Engineer: The target is a DUF2493 domain-containing protein from Pseudomonadota, and the binder is an antibody Fv.

Target sequence: MTRVLVTGGRGYGELNADAPLARRGEMRIRVYREVGALRATLDALHAEAPIACIIQGSAPGADRHARDWSAMRGVELLDYPADWHRHGRAAGPLRNARMIAEGQPDLVLAFPGGRGTADCVRKAEAAGIRVVRIGGE

Starting design: VH: EVKLDETGGGLVQPGRPMKLSCVASGFSFLWRVINWVRQSPEKGLEWVAQILPAFNGGETYYSDSVKGRFTISRDDSKSSVYLQMNNLRAEDMGIYYCTSVLVFKYYWGQGTLVTVSA VL: DVVMTQTPLSLPVSLGDQASISCRSSQSLLDSAAARRLHWYLQKPGQSPKLLIYKASDRASGVPDRFSGSGSGTDFTLKISRVEAEDLGVYFCSQDGLHSMTFGGGTKLEIK

How does this design sit on the target?

Analyst: All the structures and binding effects here are computed, not measured. Numbering is sequential along each chain, not an antibody scheme.

Heavy-chain Trp31 and Leu102 rest against the target helix around Leu45, where heavy-chain Arg32 forms a salt bridge with target Glu48. Heavy-chain Phe55 and Asn56 meet the target strand spanning Val131 to Ile134. Heavy-chain Phe104 and light-chain Lys55 converge on target Asp106, while light-chain Arg36, Arg37 and Leu98 cover the target stretch from Glu125 to Arg130.

Engineer: Can the first step, light-chain R37M, be regarded as beneficial for engaging the target?

Analyst: No, it is predicted to be highly detrimental. Arg37 in CDR-L1 lies against target Gly128, and with methionine no reliable binding pose emerges. Methionine is long and flexible too, so the missing charge or hydrogen bonding may be what matters.

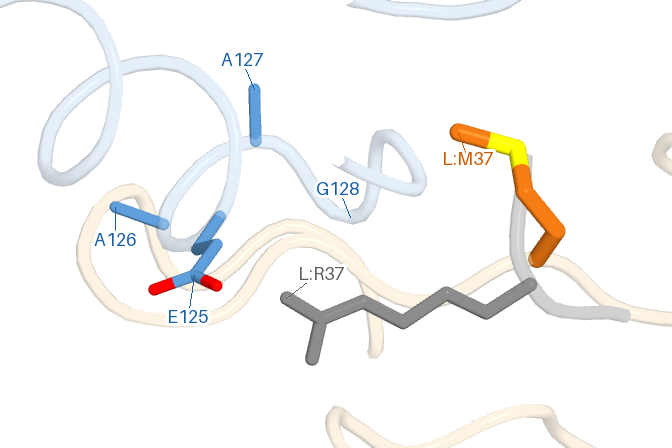
Light-chain R37M is laid onto the earlier pose near target Glu125 and Gly128, with the old side chain gray, the new one orange and target residues blue. Dashes in these pictures mark polar contacts in a single prediction; some don't hold up in repeat predictions, and the text doesn't count them.

Engineer: Is the heavy-chain L102I version a better binder than the baseline?

Analyst: No, it is modelled as a far poorer binder. Leu102 in CDR-H3 fits against target Leu45 and Glu48, whereas the isoleucine variant cannot be placed with confidence. Isoleucine is equally large but branches nearer the backbone, suggesting that shape counts here as well as hydrophobicity.

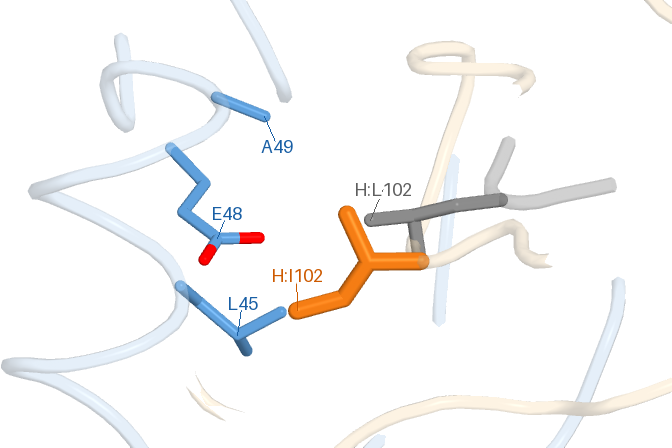
Heavy-chain L102I is shown beside target Leu45, Glu48 and Ala49.

Engineer: Does heavy-chain L102N/F104I make the binder stickier?

Analyst: No, much less sticky, by prediction. In CDR-H3, Leu102 meets the target helix and Phe104 leans on target Asp106. With a polar amide at one position and no ring at the other, the binding pose becomes uncertain. The two effects cannot be separated.

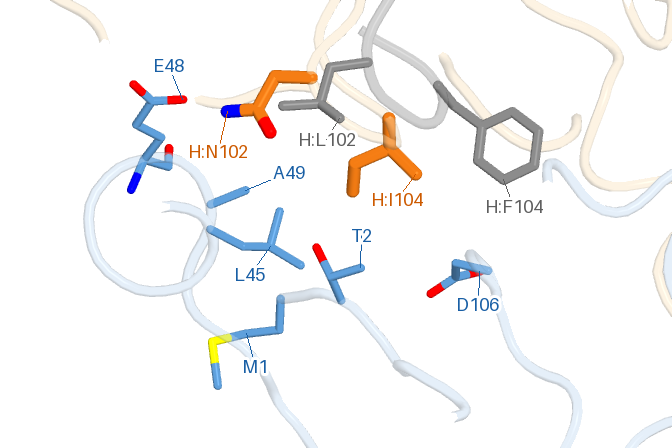
Heavy-chain L102N/F104I is shown with target residues including Leu45, Glu48 and Asp106.

Engineer: Could heavy-chain N56D cost the binder some of its grip?

Analyst: Yes, the predicted grip loosens sharply. Asn56 in CDR-H2 hydrogen-bonds to the backbone of target Val131 and Arg133, and the aspartate variant has no dependable placement. Aspartate has a similar shape but is charged and lacks the amide's hydrogen-bond donor, which this strand probably needs.

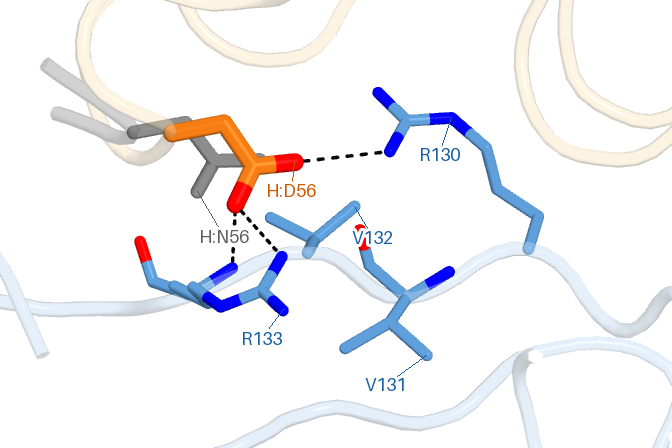
Heavy-chain N56D is shown along target Arg130 to Arg133.

Engineer: Is heavy-chain F104L beneficial for engagement?

Analyst: No, it is computed to be strongly detrimental. The Phe104 ring lies against target Asp106, and leucine leaves no trustworthy picture of the complex. A flat aromatic face may fit there, or support CDR-H3, in a way a branched aliphatic group cannot.

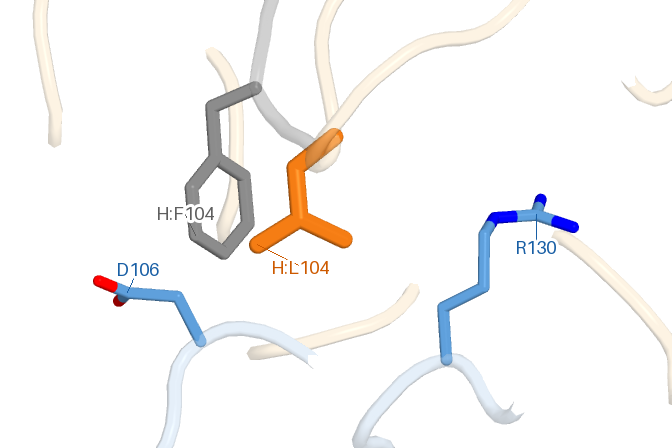
Heavy-chain F104L is shown near target Asp106 and Arg130.

Engineer: Does heavy-chain P53T give a better binder than the baseline?

Analyst: Yes, a far better one in the predictions, and it becomes the baseline. Neither residue at this CDR-H2 position touches the target consistently. Elsewhere, heavy-chain Trp31, Leu102 and Val103 gain packing against target Leu109, Ala49 and Asp106 respectively, while heavy-chain Asn56 loses its packing against target Arg133. Removing proline's backbone constraint may let the loops settle more favorably.

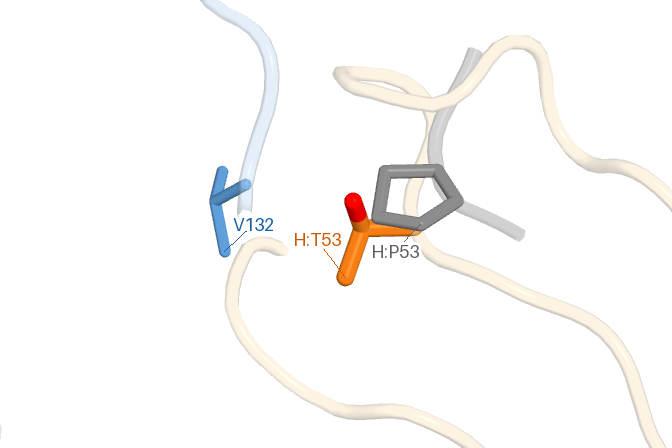
Heavy-chain P53T is shown with target Val132.

Engineer: Does heavy-chain L52D make it stickier?

Analyst: Yes, it is predicted to be stickier, and the mutation joins P53T in the baseline. Leu52 in CDR-H2 only grazes target Arg130, and aspartate makes no lasting contact, so direct contacts do not explain the gain. A negative charge near that arginine is a plausible help.

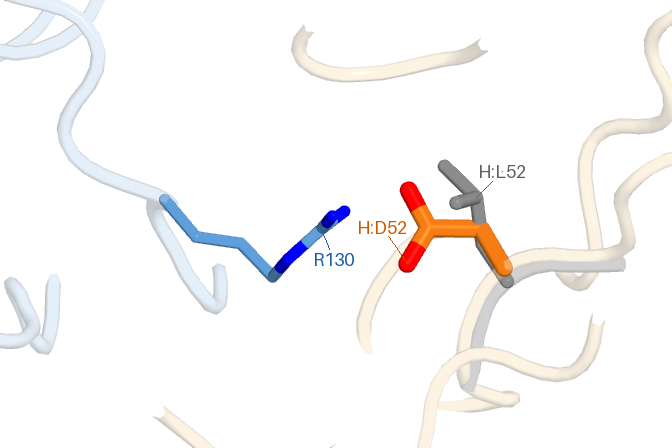
Heavy-chain L52D is shown with target Arg130.

Engineer: Could heavy-chain N56G/L102V cost it some grip?

Analyst: Yes, the modelled grip loosens greatly. Gly56 makes a backbone hydrogen bond with target Arg133 but lacks asparagine's bond to target Val131. Where Leu102 presses against target Glu48 and Ala49, the shorter valine merely brushes the helix. Heavy-chain Trp31, Val33 and Phe55 also lose some packing, and a new bond from heavy-chain Lys105 to the target Glu48 backbone does not compensate. Either shortened side chain could be responsible.

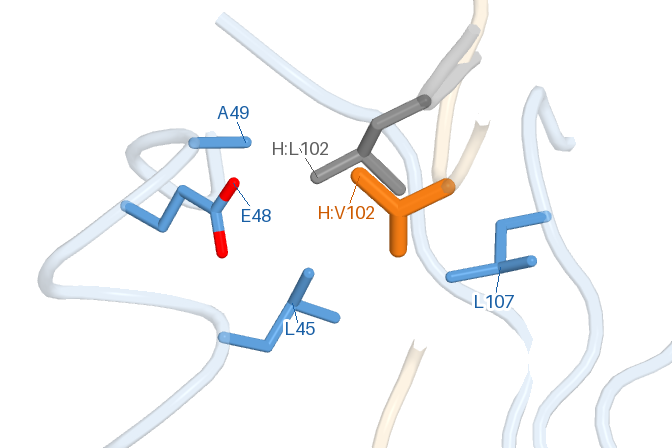
Heavy-chain L102V is shown among target Leu45, Glu48, Ala49 and Leu107.

Engineer: Can heavy-chain W31Q with light-chain R37V be regarded as beneficial?

Analyst: No, the pair is predicted to be very detrimental. In the baseline, Trp31 in CDR-H1 spans target Thr41, Leu45, Glu48, Leu109 and Val132, while light-chain Arg37 touches target Gly128 and bonds to the target Glu125 backbone. The variant finds no convincing pose. Losing a broad ring from a largely hydrophobic patch is probably costly, but this step does not isolate it.

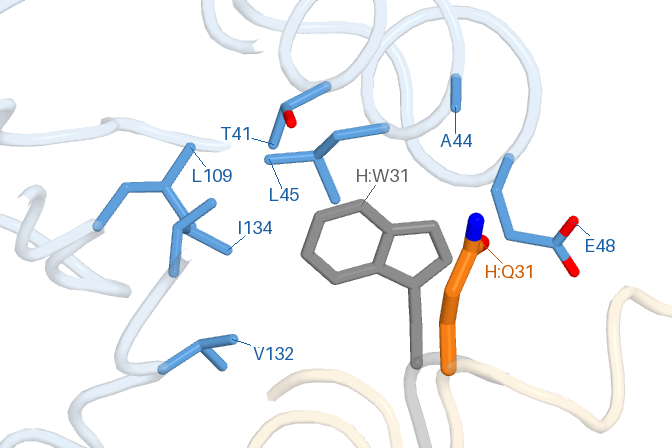
Heavy-chain W31Q is laid onto the earlier pose among target residues including Thr41, Leu45, Leu109 and Val132.

Engineer: Is the light-chain G97P version a better binder?

Analyst: No, it is computed to be on par, so the baseline stays. Gly97 in CDR-L3 scarcely reaches target Arg130, and proline has no persistent contact. The loop seems to tolerate the added rigidity without profiting from it.

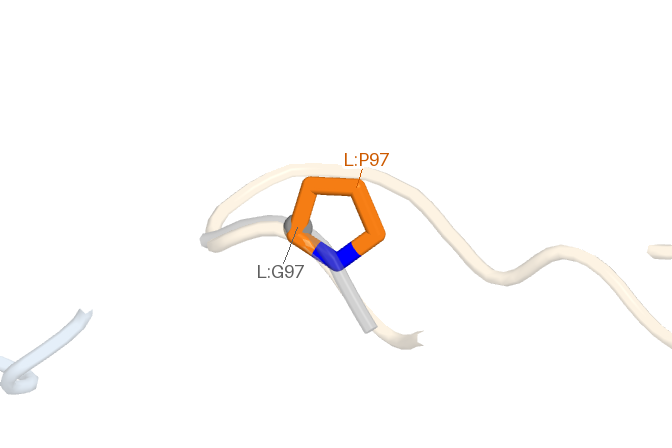
Light-chain G97P is shown with no target residue close enough to draw.

Engineer: Does heavy-chain N56Y make the binder stickier?

Analyst: No, it is expected to be much less sticky. Asparagine's bonds to the backbone of target Val131 and Arg133 give way to an unresolved binding pose. Together with the aspartate result, this suggests the strand suits a compact, neutral amide, which a bulky phenol cannot imitate.

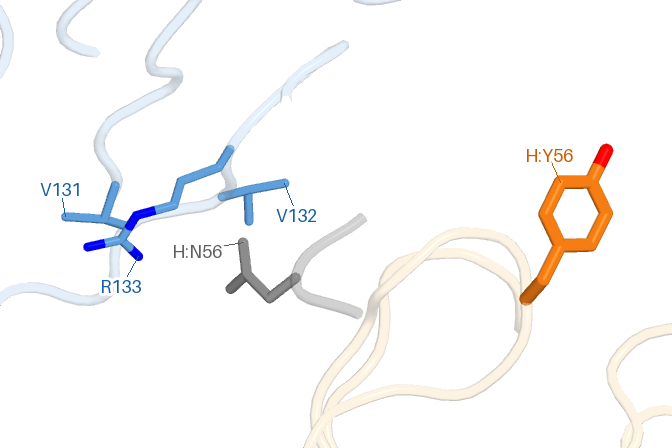
Heavy-chain N56Y is laid onto the earlier pose beside target Val131, Val132 and Arg133.

Engineer: Could heavy-chain L102S with light-chain L98M cost some grip?

Analyst: Yes, the predicted grip is far looser. Heavy-chain Ser102 gives up leucine's packing against target Glu48 and Ala49. In CDR-L3, Met98 still meets target Glu125 but loses leucine's contact with target Gly128 and backbone hydrogen bond to target Arg130. Light-chain Arg36 also loses its bond to the target Pro105 backbone. Both mutations may contribute.

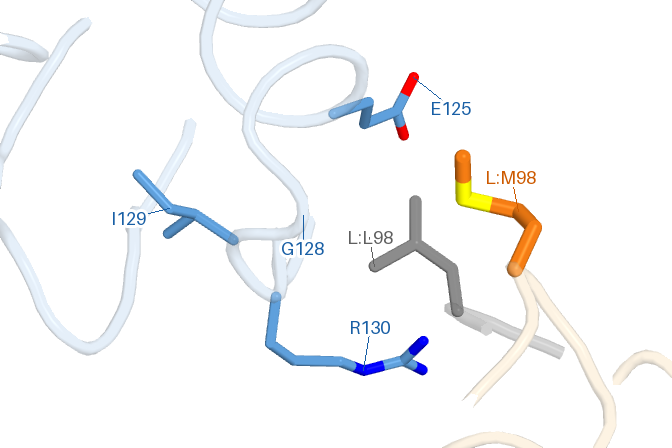
Light-chain L98M is shown with target Glu125, Gly128, Ile129 and Arg130.

Engineer: Is heavy-chain S28N beneficial for engagement?

Analyst: No, it is modelled as inconsequential and is not kept. Ser28 in CDR-H1 skims target Glu48, while asparagine packs against it and adds a backbone hydrogen bond. Heavy-chain Leu102 gains a backbone bond to target Arg130 but leaves target Ala49, and light-chain Arg36 and Leu98 lose contacts. The gains and losses appear to cancel.

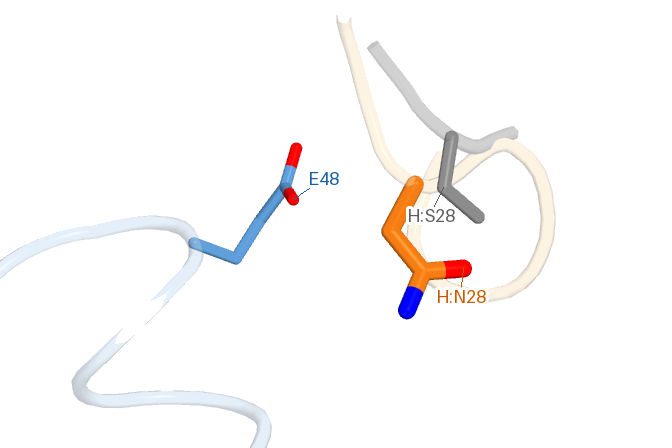
Heavy-chain S28N is shown beside target Glu48.

Engineer: Is the light-chain A33L/L98W version a better binder than the baseline?

Analyst: No, it is predicted to be poorer. Position 33 in CDR-L1 touches target Ala127 with either side chain. Light-chain Trp98 stays against target Glu125 but, like methionine, loses the Gly128 packing and Arg130 bond, although heavy-chain Leu102 gains a backbone bond to that arginine. This hints at a poor fit for tryptophan, without clearing A33L.

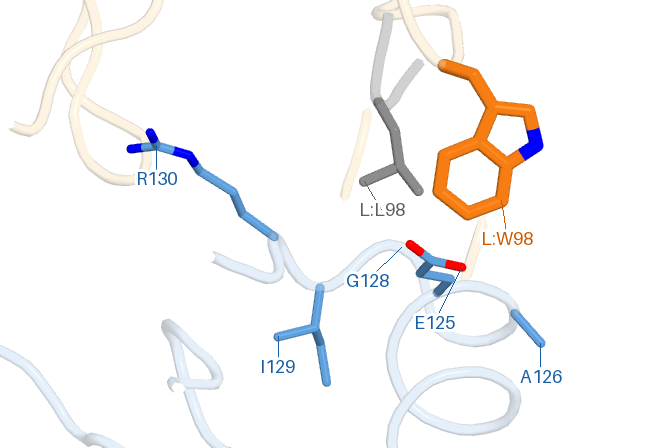
Light-chain L98W is shown with target residues including Glu125, Gly128 and Arg130.

Engineer: Does light-chain A35K make it stickier?

Analyst: No, about equally sticky in the predictions, so alanine stays. Neither side chain at this CDR-L1 position holds a contact with the target, and the added charge apparently finds no partner.

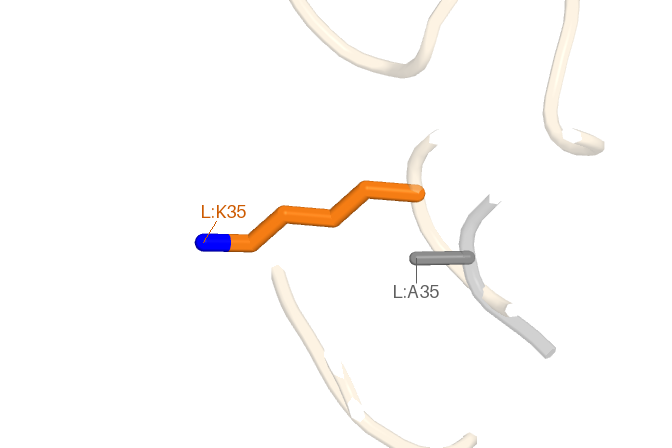
Light-chain A35K is shown with no target residue near enough to draw.

Engineer: Could heavy-chain L30I/R32Y cost the binder some grip?

Analyst: No, the computed grip tightens, and both CDR-H1 mutations enter the baseline. Position 30 has no steady contact before or after. Tyr32 replaces arginine's salt bridge to target Glu48 with a hydrogen bond and packing. Heavy-chain Ser28 now engages that glutamate too, and heavy-chain Asp52 forms a salt bridge with target Arg130, while heavy-chain Trp31 and light-chain Arg36 shed some packing. Tyrosine may seat the loop better, but neither mutation is tested alone.

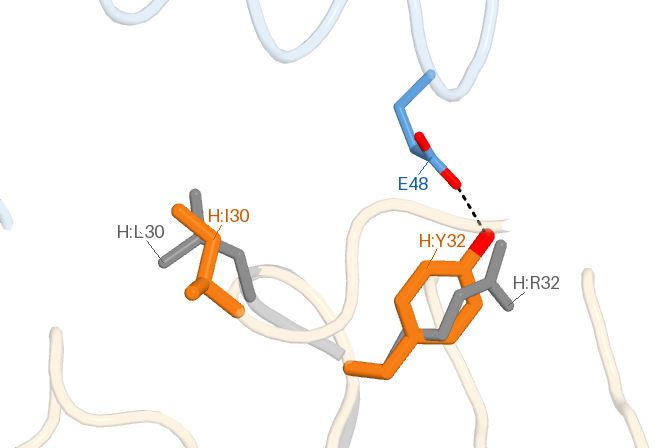
Heavy-chain L30I/R32Y is shown with target Glu48.

Engineer: Which design is best overall?

Analyst: The one carrying heavy-chain L30I/R32Y/L52D/P53T, with the light chain unchanged. It is predicted to bind far better than the start, with a confidently modelled interface.

Final design: VH: EVKLDETGGGLVQPGRPMKLSCVASGFSFIWYVINWVRQSPEKGLEWVAQIDTAFNGGETYYSDSVKGRFTISRDDSKSSVYLQMNNLRAEDMGIYYCTSVLVFKYYWGQGTLVTVSA VL: DVVMTQTPLSLPVSLGDQASISCRSSQSLLDSAAARRLHWYLQKPGQSPKLLIYKASDRASGVPDRFSGSGSGTDFTLKISRVEAEDLGVYFCSQDGLHSMTFGGGTKLEIK

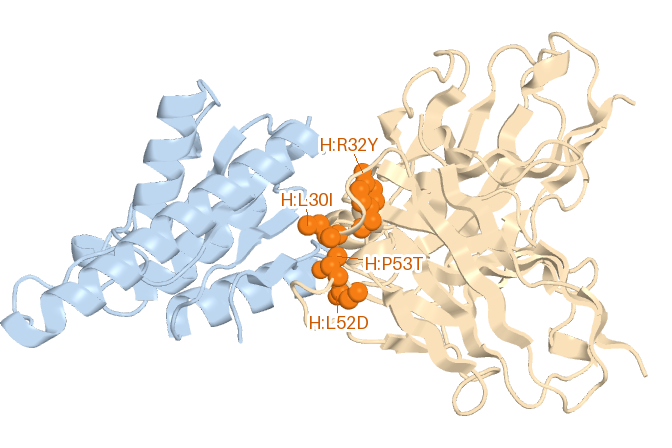
The whole final complex is shown with the target pale blue, the binder pale orange and the side chains that differ from the start as orange spheres.

Engineer: What does this target want from a binder?

Analyst: At the target helix, the predictions favor a broad aromatic at heavy-chain 31 and leucine specifically at heavy-chain 102. Heavy-chain Tyr32, introduced alongside Ile30, offers target Glu48 both packing and a hydrogen bond.

Along the target strand, they favor the amide of heavy-chain Asn56 for backbone bonding, with hydrophobic Phe55 beside it, threonine over proline at heavy-chain 53, and aspartate at heavy-chain 52 near target Arg130. Target Asp106 takes the ring of heavy-chain Phe104 and the positive charge of light-chain Lys55. Light-chain Leu98 is best retained against target Glu125 and Gly128. Light-chain Arg37 is also worth keeping, although the final contacts do not explain its role.

The predictions disfavor replacing the Asn56 amide or shrinking the hydrophobic anchors, and even conservative swaps such as heavy-chain L102I and F104L are costly. The predicted gains come from the CDR-H1 and CDR-H2 positions around those anchors.